Mutating a nanobody against a HicA family toxin

The target is a type II toxin-antitoxin system HicA family toxin from Enterobacteriaceae: MALNTLIQTQHLCCILNLLCYYNSIINEQEDSVKYSEFLRWLKSQGVTIENARGGGSHRKATINGRMSIFPFHGSKEIPEGTRKSIIKDLGL

The starting nanobody, numbered sequentially rather than by an antibody scheme, is: DVQLQASGGGSVQAGGSLRLSCVASQNINRFLYMGWYRQVPGSQRERVALIDVGGPRYAGSVEGRFTISRDNAKNSIYLQMNNLKPEDSAVYYCRALTAGSYWGQGTQVTVSS

A model of the two together, with the target as the first chain:
């Protein structure tokens, strides 16, 4: 069986498509913007971050009298639309 | 709009060094991150190095050989590429991310055996 027939590069002649898929997902997450990276960047721009009223995962971001409230999901990817909306709300 | 100008590519022998530069049209402290990507014909563009407020990150294939850095006063990032190998030959692109993504023009790096 030729190597290219298996198409999986991580385990030579590997039939575990899941492992190659997992490595692809890992690489995509390294290219994506995580909520934690975005929050760190917001703080670097002078944004104040507080836990939102009522507990849970939500954060309240404020700067220059502007505000945005959004769920915080740690190391998960922040969708591009959500990132753009928060930036717009805060006037950044 | 953000414009990025990459430069510093060229031809070198294996084991040599090159330094790439990317100049932005605005203050780079406003970006979520900046980075370098590379592409050989027929392949996907791959990430080489990124830099954000938390510091640099590297692809495994270049770690220990390449160094990304930033100079906020010059609105620039750099990629110092040491111990170059033929497999490092590619067009290198710089990228900046904030609300949107901005790409520079490519700069060719060719490493001969």
């Amino acid at each position: 069986m030729a190597l290219n027939t298996l198409i999986q590069t991580q385990h030579l002649c590997c039939i575990l498509n899941l492992l190659c898929y997992y490595n692809s997902i890992i690489n995509e997450q390294e290219d994506s913007v995580k909520y934690s990276e975005f929050l760190r960047w917001l703080k670097s721009q002078g944004v104040t971050i507080e836990n939102a009223r009522g507990g849970g995962s939500h954060r309240k971001a404020t700067i220059n009298g502007r505000m945005s409230i959004f769920p915080f999901h740690g190391s998960k990817e922040i969708p591009e639309g959500t990132r753009k909306s928060i930036i717009k709300d805060l006037g950044l | 709009d953000v414009q990025l100008q990459a430069s510093g590519g060229g031809s070198v022998q294996a084991g040599g060094s090159l330094r790439l530069s990317c100049v932005a049209s605005q203050n780079i402290n406003r970006f979520l991150y900046m980075g370098w990507y590379r592409q050989v014909p027929g392949s996907q563009r791959e990430r080489v190095a990124l830099i954000d407020v938390g510091g640099p990150r590297y692809a495994g294939s270049v770690e220990g050989r390449f160094t990304i850095s930033r100079d906020n006063a010059k609105n620039s990032i750099y990629l110092q590429m040491n111990n170059l190998k033929p497999e490092d030959s590619a067009v290198y692109y710089c990228r900046a991310l904030t609300a949107g993504s901005y790409w520079g023009q490519g700069t060719q790096v060719t490493v001969s055996s």

Every structure and binding verdict here comes from computation, and none has been measured.

1. Problem: Should p.Tyr33Trp, in the binder's CDR1, go into the affinity-maturation round? Solution: It is optional; predicted binding seems unaffected. Tyr33 hydrogen-bonds to the backbone of target Asp31, whereas tryptophan only grazes that residue and target Val33. Binder Arg47 also stops resting against target Glu30. These contacts appear dispensable here, and the starting sequence remains the working design.

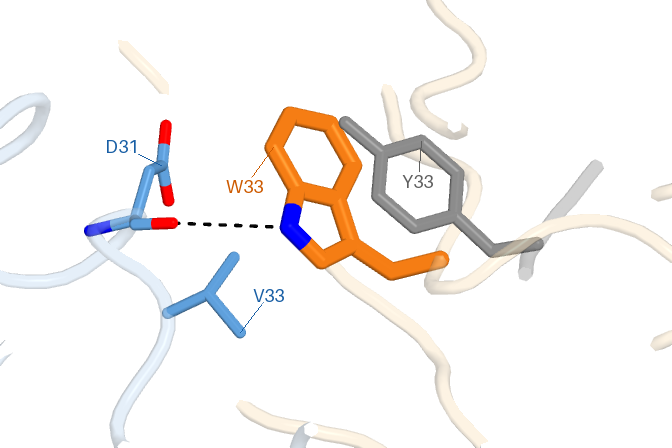
Binder p.Tyr33Trp beside target Asp31 and Val33, with the old side chain gray, the new one orange and the target's residues blue. Here and below, any dashes link polar atoms that lie close in one sampled model; a bond that most other predictions lack is treated as absent in the text.

2. Problem: Is p.Ala99Ser, in CDR3, a gain-of-affinity mutation? Solution: No, predicted affinity is about the same. Serine keeps alanine's contact with target Ile87 but loses the backbone hydrogen bond to target Arg83. The binder shifts, and its Arg47 gives up both packing and a salt bridge with target Glu30. The contacts do not explain why this costs so little. Ala99 stays.

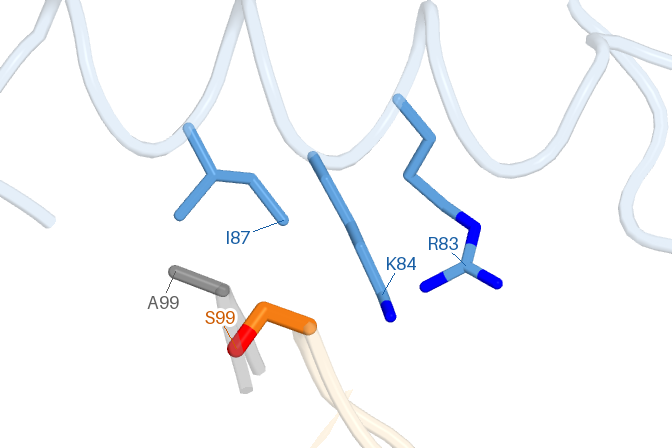
Binder p.Ala99Ser with target Arg83, Lys84 and Ile87.

3. Problem: Does p.Leu32Ile, in CDR1, reduce binding to the target? Solution: No, it increases predicted binding. Leucine lies against a hydrophobic patch formed by target Val33, Phe38 and Trp41. Isoleucine keeps these partners and also reaches target Arg83, while binder Tyr33 now packs against target Val33 and hydrogen-bonds to target Glu37. The two side chains are isomers, so branching closer to the backbone probably gives a better fit. This candidate becomes the working design.

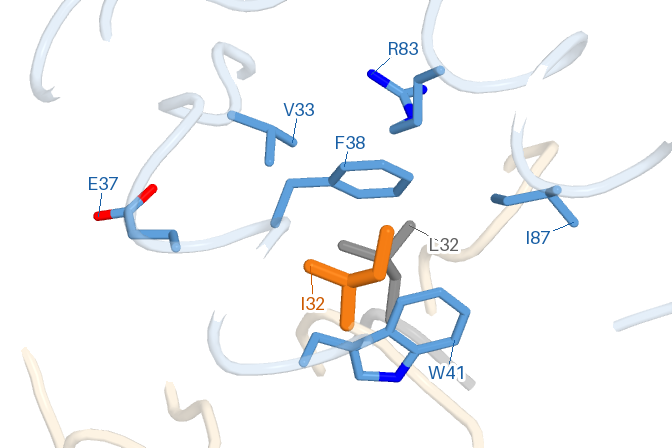
Binder p.Leu32Ile among target Val33, Glu37, Phe38, Trp41, Arg83 and Ile87.

4. Problem: Should p.Arg30Phe, in CDR1, go into the maturation round? Solution: No; it seems to undermine predicted binding. Arg30 makes a backbone hydrogen bond to target Trp41, but phenylalanine only brushes Trp41 and nearby Gln45. New packing between binder Arg95 and target Asp31 does not compensate. A side chain can influence where its backbone lies, and the ring may move this part of the loop out of place. Arg30 is retained.

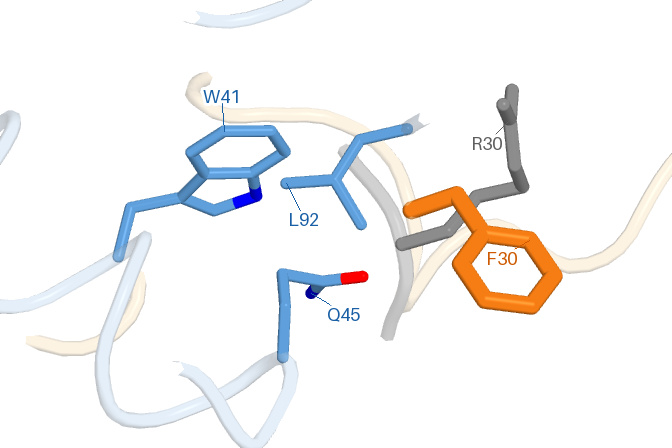
Binder p.Arg30Phe near target Trp41, Gln45 and Leu92.

5. Problem: Do p.Tyr33Phe in CDR1 and p.Thr98Leu in CDR3 together bring a gain of affinity? Solution: Yes, predicted affinity improves. Leu98 preserves threonine's backbone hydrogen bond to target Arg83 and adds packing against target Trp41, a natural partner for a nonpolar side chain. Binder Leu97 also gains contact with Arg83. Phe33, lacking the hydroxyl, loses the hydrogen bond to target Glu37 and only skims target Asp31 and Val33, while binder Arg47 ceases to pack against target Glu30. The new packing is a plausible cause, but this candidate cannot separate the mutations. Both enter the working design.

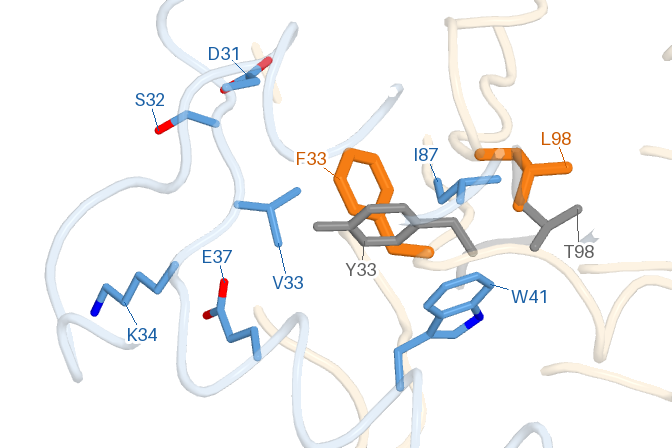
Binder p.Tyr33Phe and p.Thr98Leu with target Asp31, Ser32, Val33, Lys34, Glu37, Trp41 and Ile87.

6. Problem: Does combining p.Arg95Thr and p.Leu98Gln, both in CDR3, reduce binding? Solution: Yes, predicted binding falls. Arg95 forms a salt bridge with target Asp31, whereas the short, neutral threonine finds no lasting partner. Gln98 keeps the packing against target Trp41 and the backbone bond to target Arg83, and binder Phe33 moves against Asp31. The lost charge pair, the polar amide beside Trp41, or both could be responsible. Neither mutation is kept.

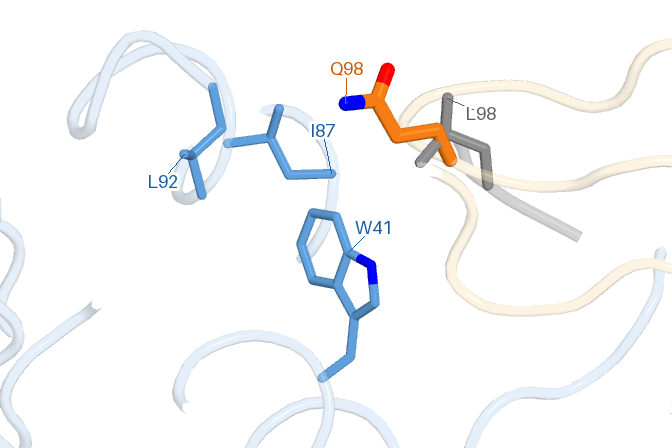
Binder p.Leu98Gln with target Trp41, Ile87 and Leu92.

7. Problem: Should the CDR1 pair p.Arg30Leu and p.Ile32Val go forward? Solution: No; predicted binding is far weaker. In the working design, Arg30 bonds through the backbone to target Trp41, and Ile32 contacts target Val33, Phe38, Trp41 and Arg83. The candidate cannot be placed reliably on the target, so its contacts are unknown. Valine may underfill the patch, or leucine may disturb the loop, but neither can be singled out. The pair is dropped.

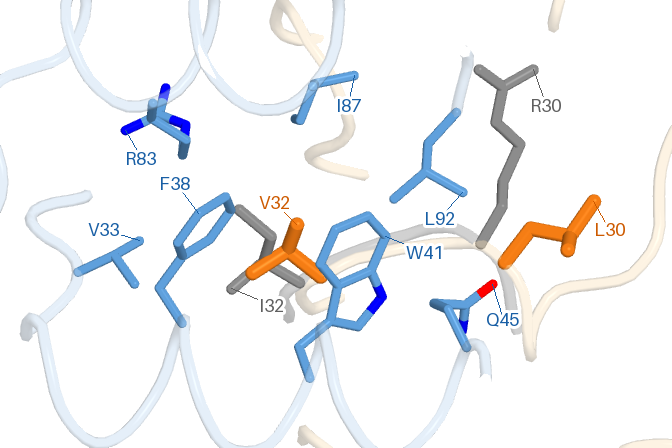
Binder p.Arg30Leu and p.Ile32Val with target Val33, Phe38, Trp41, Gln45, Arg83, Ile87 and Leu92.

8. Problem: Are p.Phe31Trp and p.Phe33Leu, both in CDR1, a gain-of-affinity combination? Solution: No, they sharply reduce predicted affinity. Phe31 makes a backbone hydrogen bond to target Trp41, which the bulkier tryptophan merely grazes. Leu33 packs against target Val33 and Glu37, improving on phenylalanine's faint contacts, and binder Leu97 also reaches Val33. Disturbance at position 31 may outweigh that extra packing, although the pairing leaves the cause open. Both phenylalanines stay.

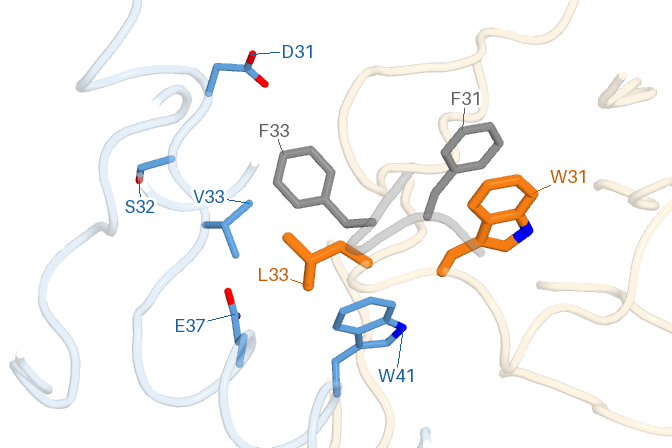
Binder p.Phe31Trp and p.Phe33Leu near target Asp31, Ser32, Val33, Glu37 and Trp41.

9. Problem: Does p.Gly54Asp, in CDR2, reduce binding? Solution: No, predicted binding holds at about the same level. Glycine hardly meets target Arg40, while aspartate packs against it and forms a salt bridge. The charges match, but pairing them means shedding bound water, and the target's acidic Glu37 is close by, so the net benefit may be negligible. The working design keeps Gly54.

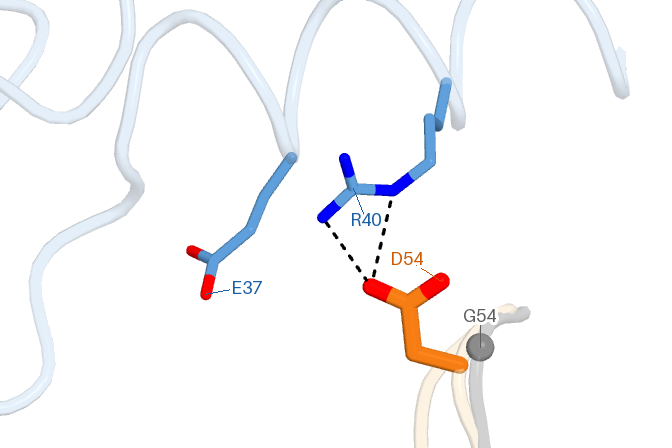
Binder p.Gly54Asp beside target Glu37 and Arg40.

10. Problem: Should p.Gly54Trp go into the maturation round? Solution: No; it seems to weaken predicted binding. In place of glycine's glancing contact with target Arg40, tryptophan lies against both Arg40 and target Glu37. Binder Arg47 also gains a salt bridge to target Glu30. More contact need not mean a better fit: a large ring may sit poorly among these charged side chains, or the loop may need glycine's flexibility more when faced with such bulk. The mutation is set aside.

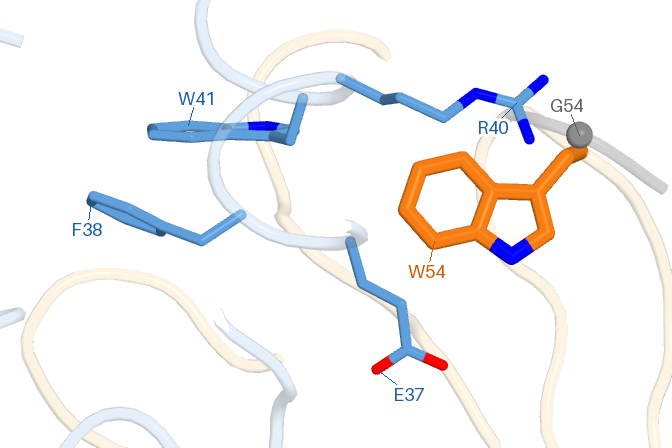
Binder p.Gly54Trp with target Glu37, Phe38, Arg40 and Trp41.

11. Problem: Is p.Gly54Ala a gain-of-affinity mutation? Solution: No, predicted affinity is essentially unchanged. The added methyl group turns a faint touch on target Arg40 into packing. Since alanine and aspartate are both tolerated, the loop apparently does not require glycine, and reaching Arg40 from here seems to earn little. The working design is unchanged.

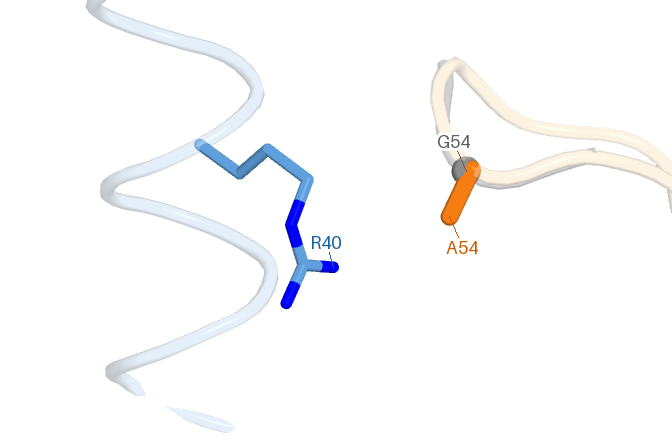
Binder p.Gly54Ala next to target Arg40.

12. Problem: Do p.Arg30Ser in CDR1 and p.Val53Ile in CDR2 together reduce binding? Solution: Yes, they lower predicted binding. Ser30 preserves the backbone hydrogen bond to target Trp41, and Ile53 keeps valine's contact with target Arg40 while extending to target Ser44. These contacts do not account for the decline. Arginine may offer something beyond its backbone bond, or isoleucine may crowd the target helix. Neither mutation is adopted.

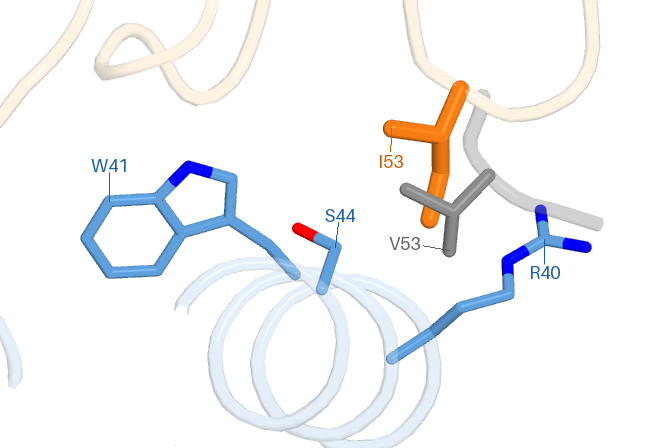
Binder p.Val53Ile with target Arg40, Trp41 and Ser44.

13. Problem: Should p.Leu98Ala, in CDR3, go forward? Solution: No; it seems to undermine predicted binding. Leucine packs against target Trp41 and makes a backbone hydrogen bond to target Arg83. Alanine loses both, and only skims Arg83 and target Ile87. This single mutation shows that Leu98 matters in the model, probably because it is long enough to reach the aromatic ring and steady the loop. Leu98 stays.

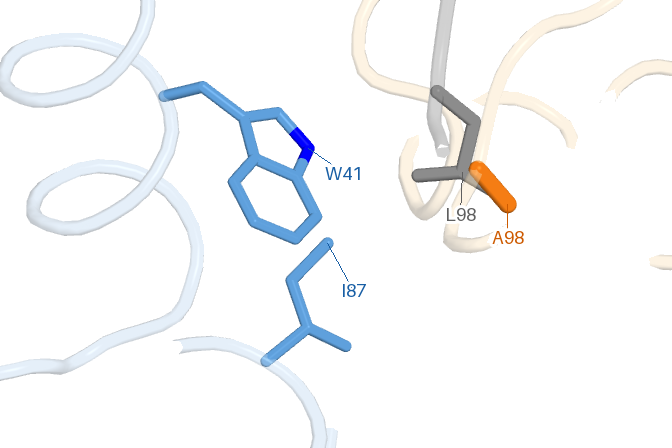
Binder p.Leu98Ala near target Trp41 and Ile87.

14. Problem: Is p.Gly54Leu, in CDR2, a gain-of-affinity mutation? Solution: No, it reduces predicted affinity. Leucine packs against target Arg40, which glycine scarcely reaches, but the binder shifts on the target. Taken with alanine, aspartate and tryptophan, this suggests that the position accepts small side chains and disfavors bulky hydrophobic ones. Gly54 remains.

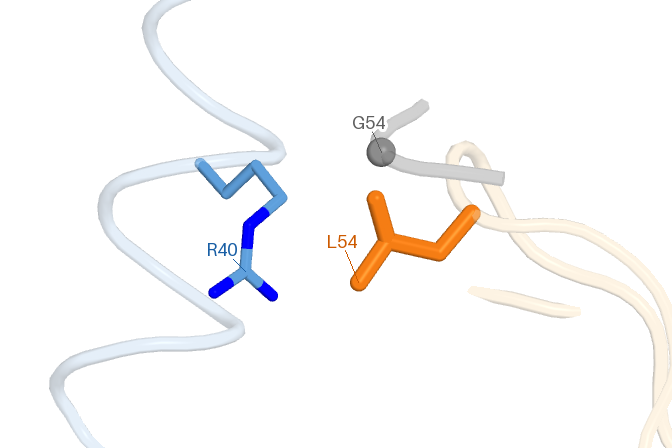
Binder p.Gly54Leu beside target Arg40.

15. Problem: Does p.Leu97Glu, in CDR3, reduce binding? Solution: Yes, predicted binding drops. Glutamate exchanges leucine's packing against target Arg83 for a salt bridge with it, and binder Ile32 loses its own contact with Arg83. Binder Leu98 and Ala99 newly meet target Ile87 and Lys84, respectively, without making up the loss. Arginine has a hydrocarbon stem as well as a charge, and here nonpolar packing seems to suit it better than an opposite charge. The candidate is not kept.

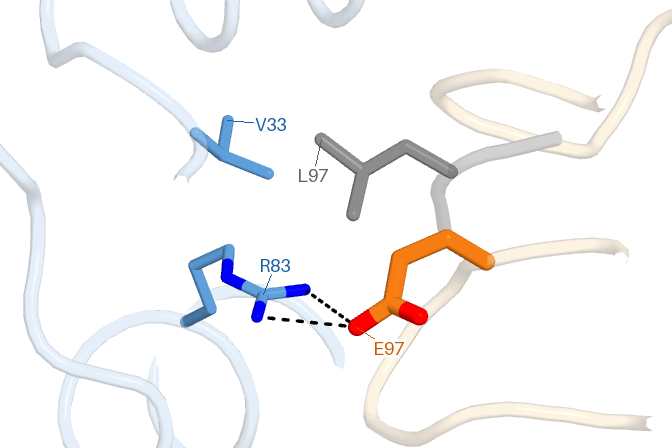
Binder p.Leu97Glu with target Val33 and Arg83.

16. Problem: Should p.Leu97Val go into the maturation round? Solution: No; predicted binding is weaker. Valine is nonpolar but shorter than leucine, and it only brushes target Val33 and Arg83. Again binder Leu98 gains contact with target Ile87, and binder Ala99 with target Lys84, to no net benefit. Both replacements at position 97 give up the packing against Arg83, which suggests that reach matters as well as hydrophobicity. Leu97 is retained.

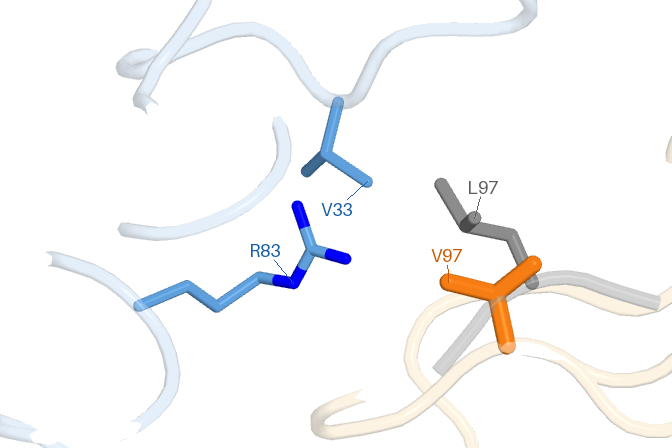
Binder p.Leu97Val with target Val33 and Arg83.

17. Problem: Is p.Phe31Ser, in CDR1, a gain-of-affinity mutation? Solution: No, predicted affinity falls steeply. Serine keeps the backbone hydrogen bond to target Trp41. Binder Val53 gains contact with Trp41, and binder Arg47 hydrogen-bonds to the backbone of target Glu30, but binder Leu98 no longer packs against Trp41. The phenyl ring may therefore act indirectly, supporting the loops around that tryptophan. A need for this particular shape would also fit the result with p.Phe31Trp. Phe31 stays.

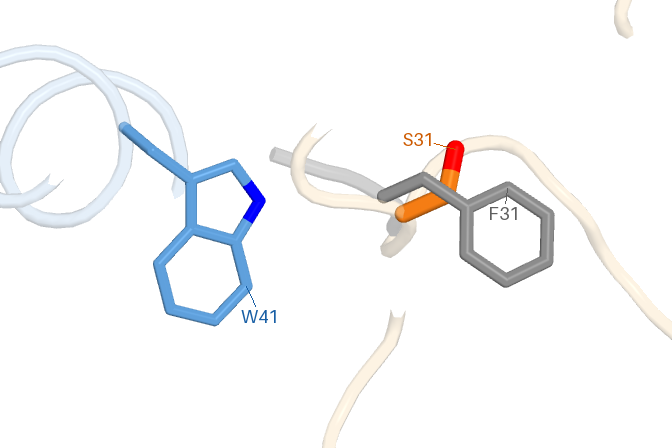
Binder p.Phe31Ser beside target Trp41.

18. Problem: Does p.Gly100Asn, in CDR3, reduce binding? Solution: No, it increases predicted binding. Glycine has no persistent contact with the target, and asparagine only lightly meets target Lys84. So faint a contact does not explain the gain. Asparagine might limit the loop's flexibility while offering a polar group compatible with the lysine, but that is conjecture. This candidate becomes the working design.

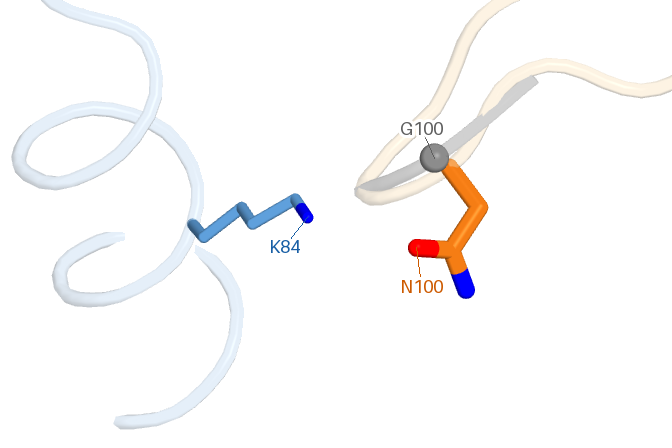
Binder p.Gly100Asn near target Lys84.

The best design overall carries p.Leu32Ile, p.Tyr33Phe, p.Thr98Leu and p.Gly100Asn. It is predicted to bind far better than the starting nanobody, with a confidently modelled interface. Its sequence is: DVQLQASGGGSVQAGGSLRLSCVASQNINRFIFMGWYRQVPGSQRERVALIDVGGPRYAGSVEGRFTISRDNAKNSIYLQMNNLKPEDSAVYYCRALLANSYWGQGTQVTVSS

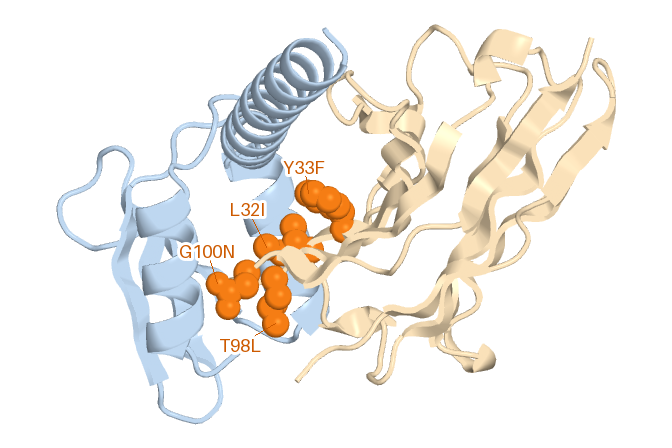
The final complex, with the target pale blue, the binder pale orange and the side chains that differ from the start shown as orange spheres.

The predictions favor a binder that wraps nonpolar side chains around the target's helical residues Trp41 and Arg83. On the binder, that means isoleucine at 32 against target Val33, Phe38, Trp41 and Arg83, leucine at 97 against Arg83, and leucine at 98 against Trp41. Binder Ala99 meets target Ile87, and binder Val53 meets target Arg40. Backbone hydrogen bonds join binder Asn29 to target Gln45, binder Arg30 and Phe31 to Trp41, and binder Leu98 to Arg83. Arginine at 30 and especially phenylalanine at 31 appear worth preserving even though their bonds use the backbone.

Polar contacts complete the modelled interface. Binder Arg47 and Arg95 form salt bridges with target Asp31, which also hydrogen-bonds to binder Tyr37. Binder Arg57 pairs with target Glu37, although binder Asp52 brings a like charge close to it, and binder Gln44 rests against target Asn23. Most of these positions are untested. Position 33 accepts several aromatic side chains, and position 100 prefers asparagine to glycine.

The predictions argue against shortening Leu97 or Leu98, making position 97 acidic, replacing Phe31, and placing a bulky hydrophobic residue at 54. They also give no reason to add salt bridges for their own sake: the one from position 54 to target Arg40 brings no gain, and the one from position 97 to target Arg83 fares worse than the packing it replaces.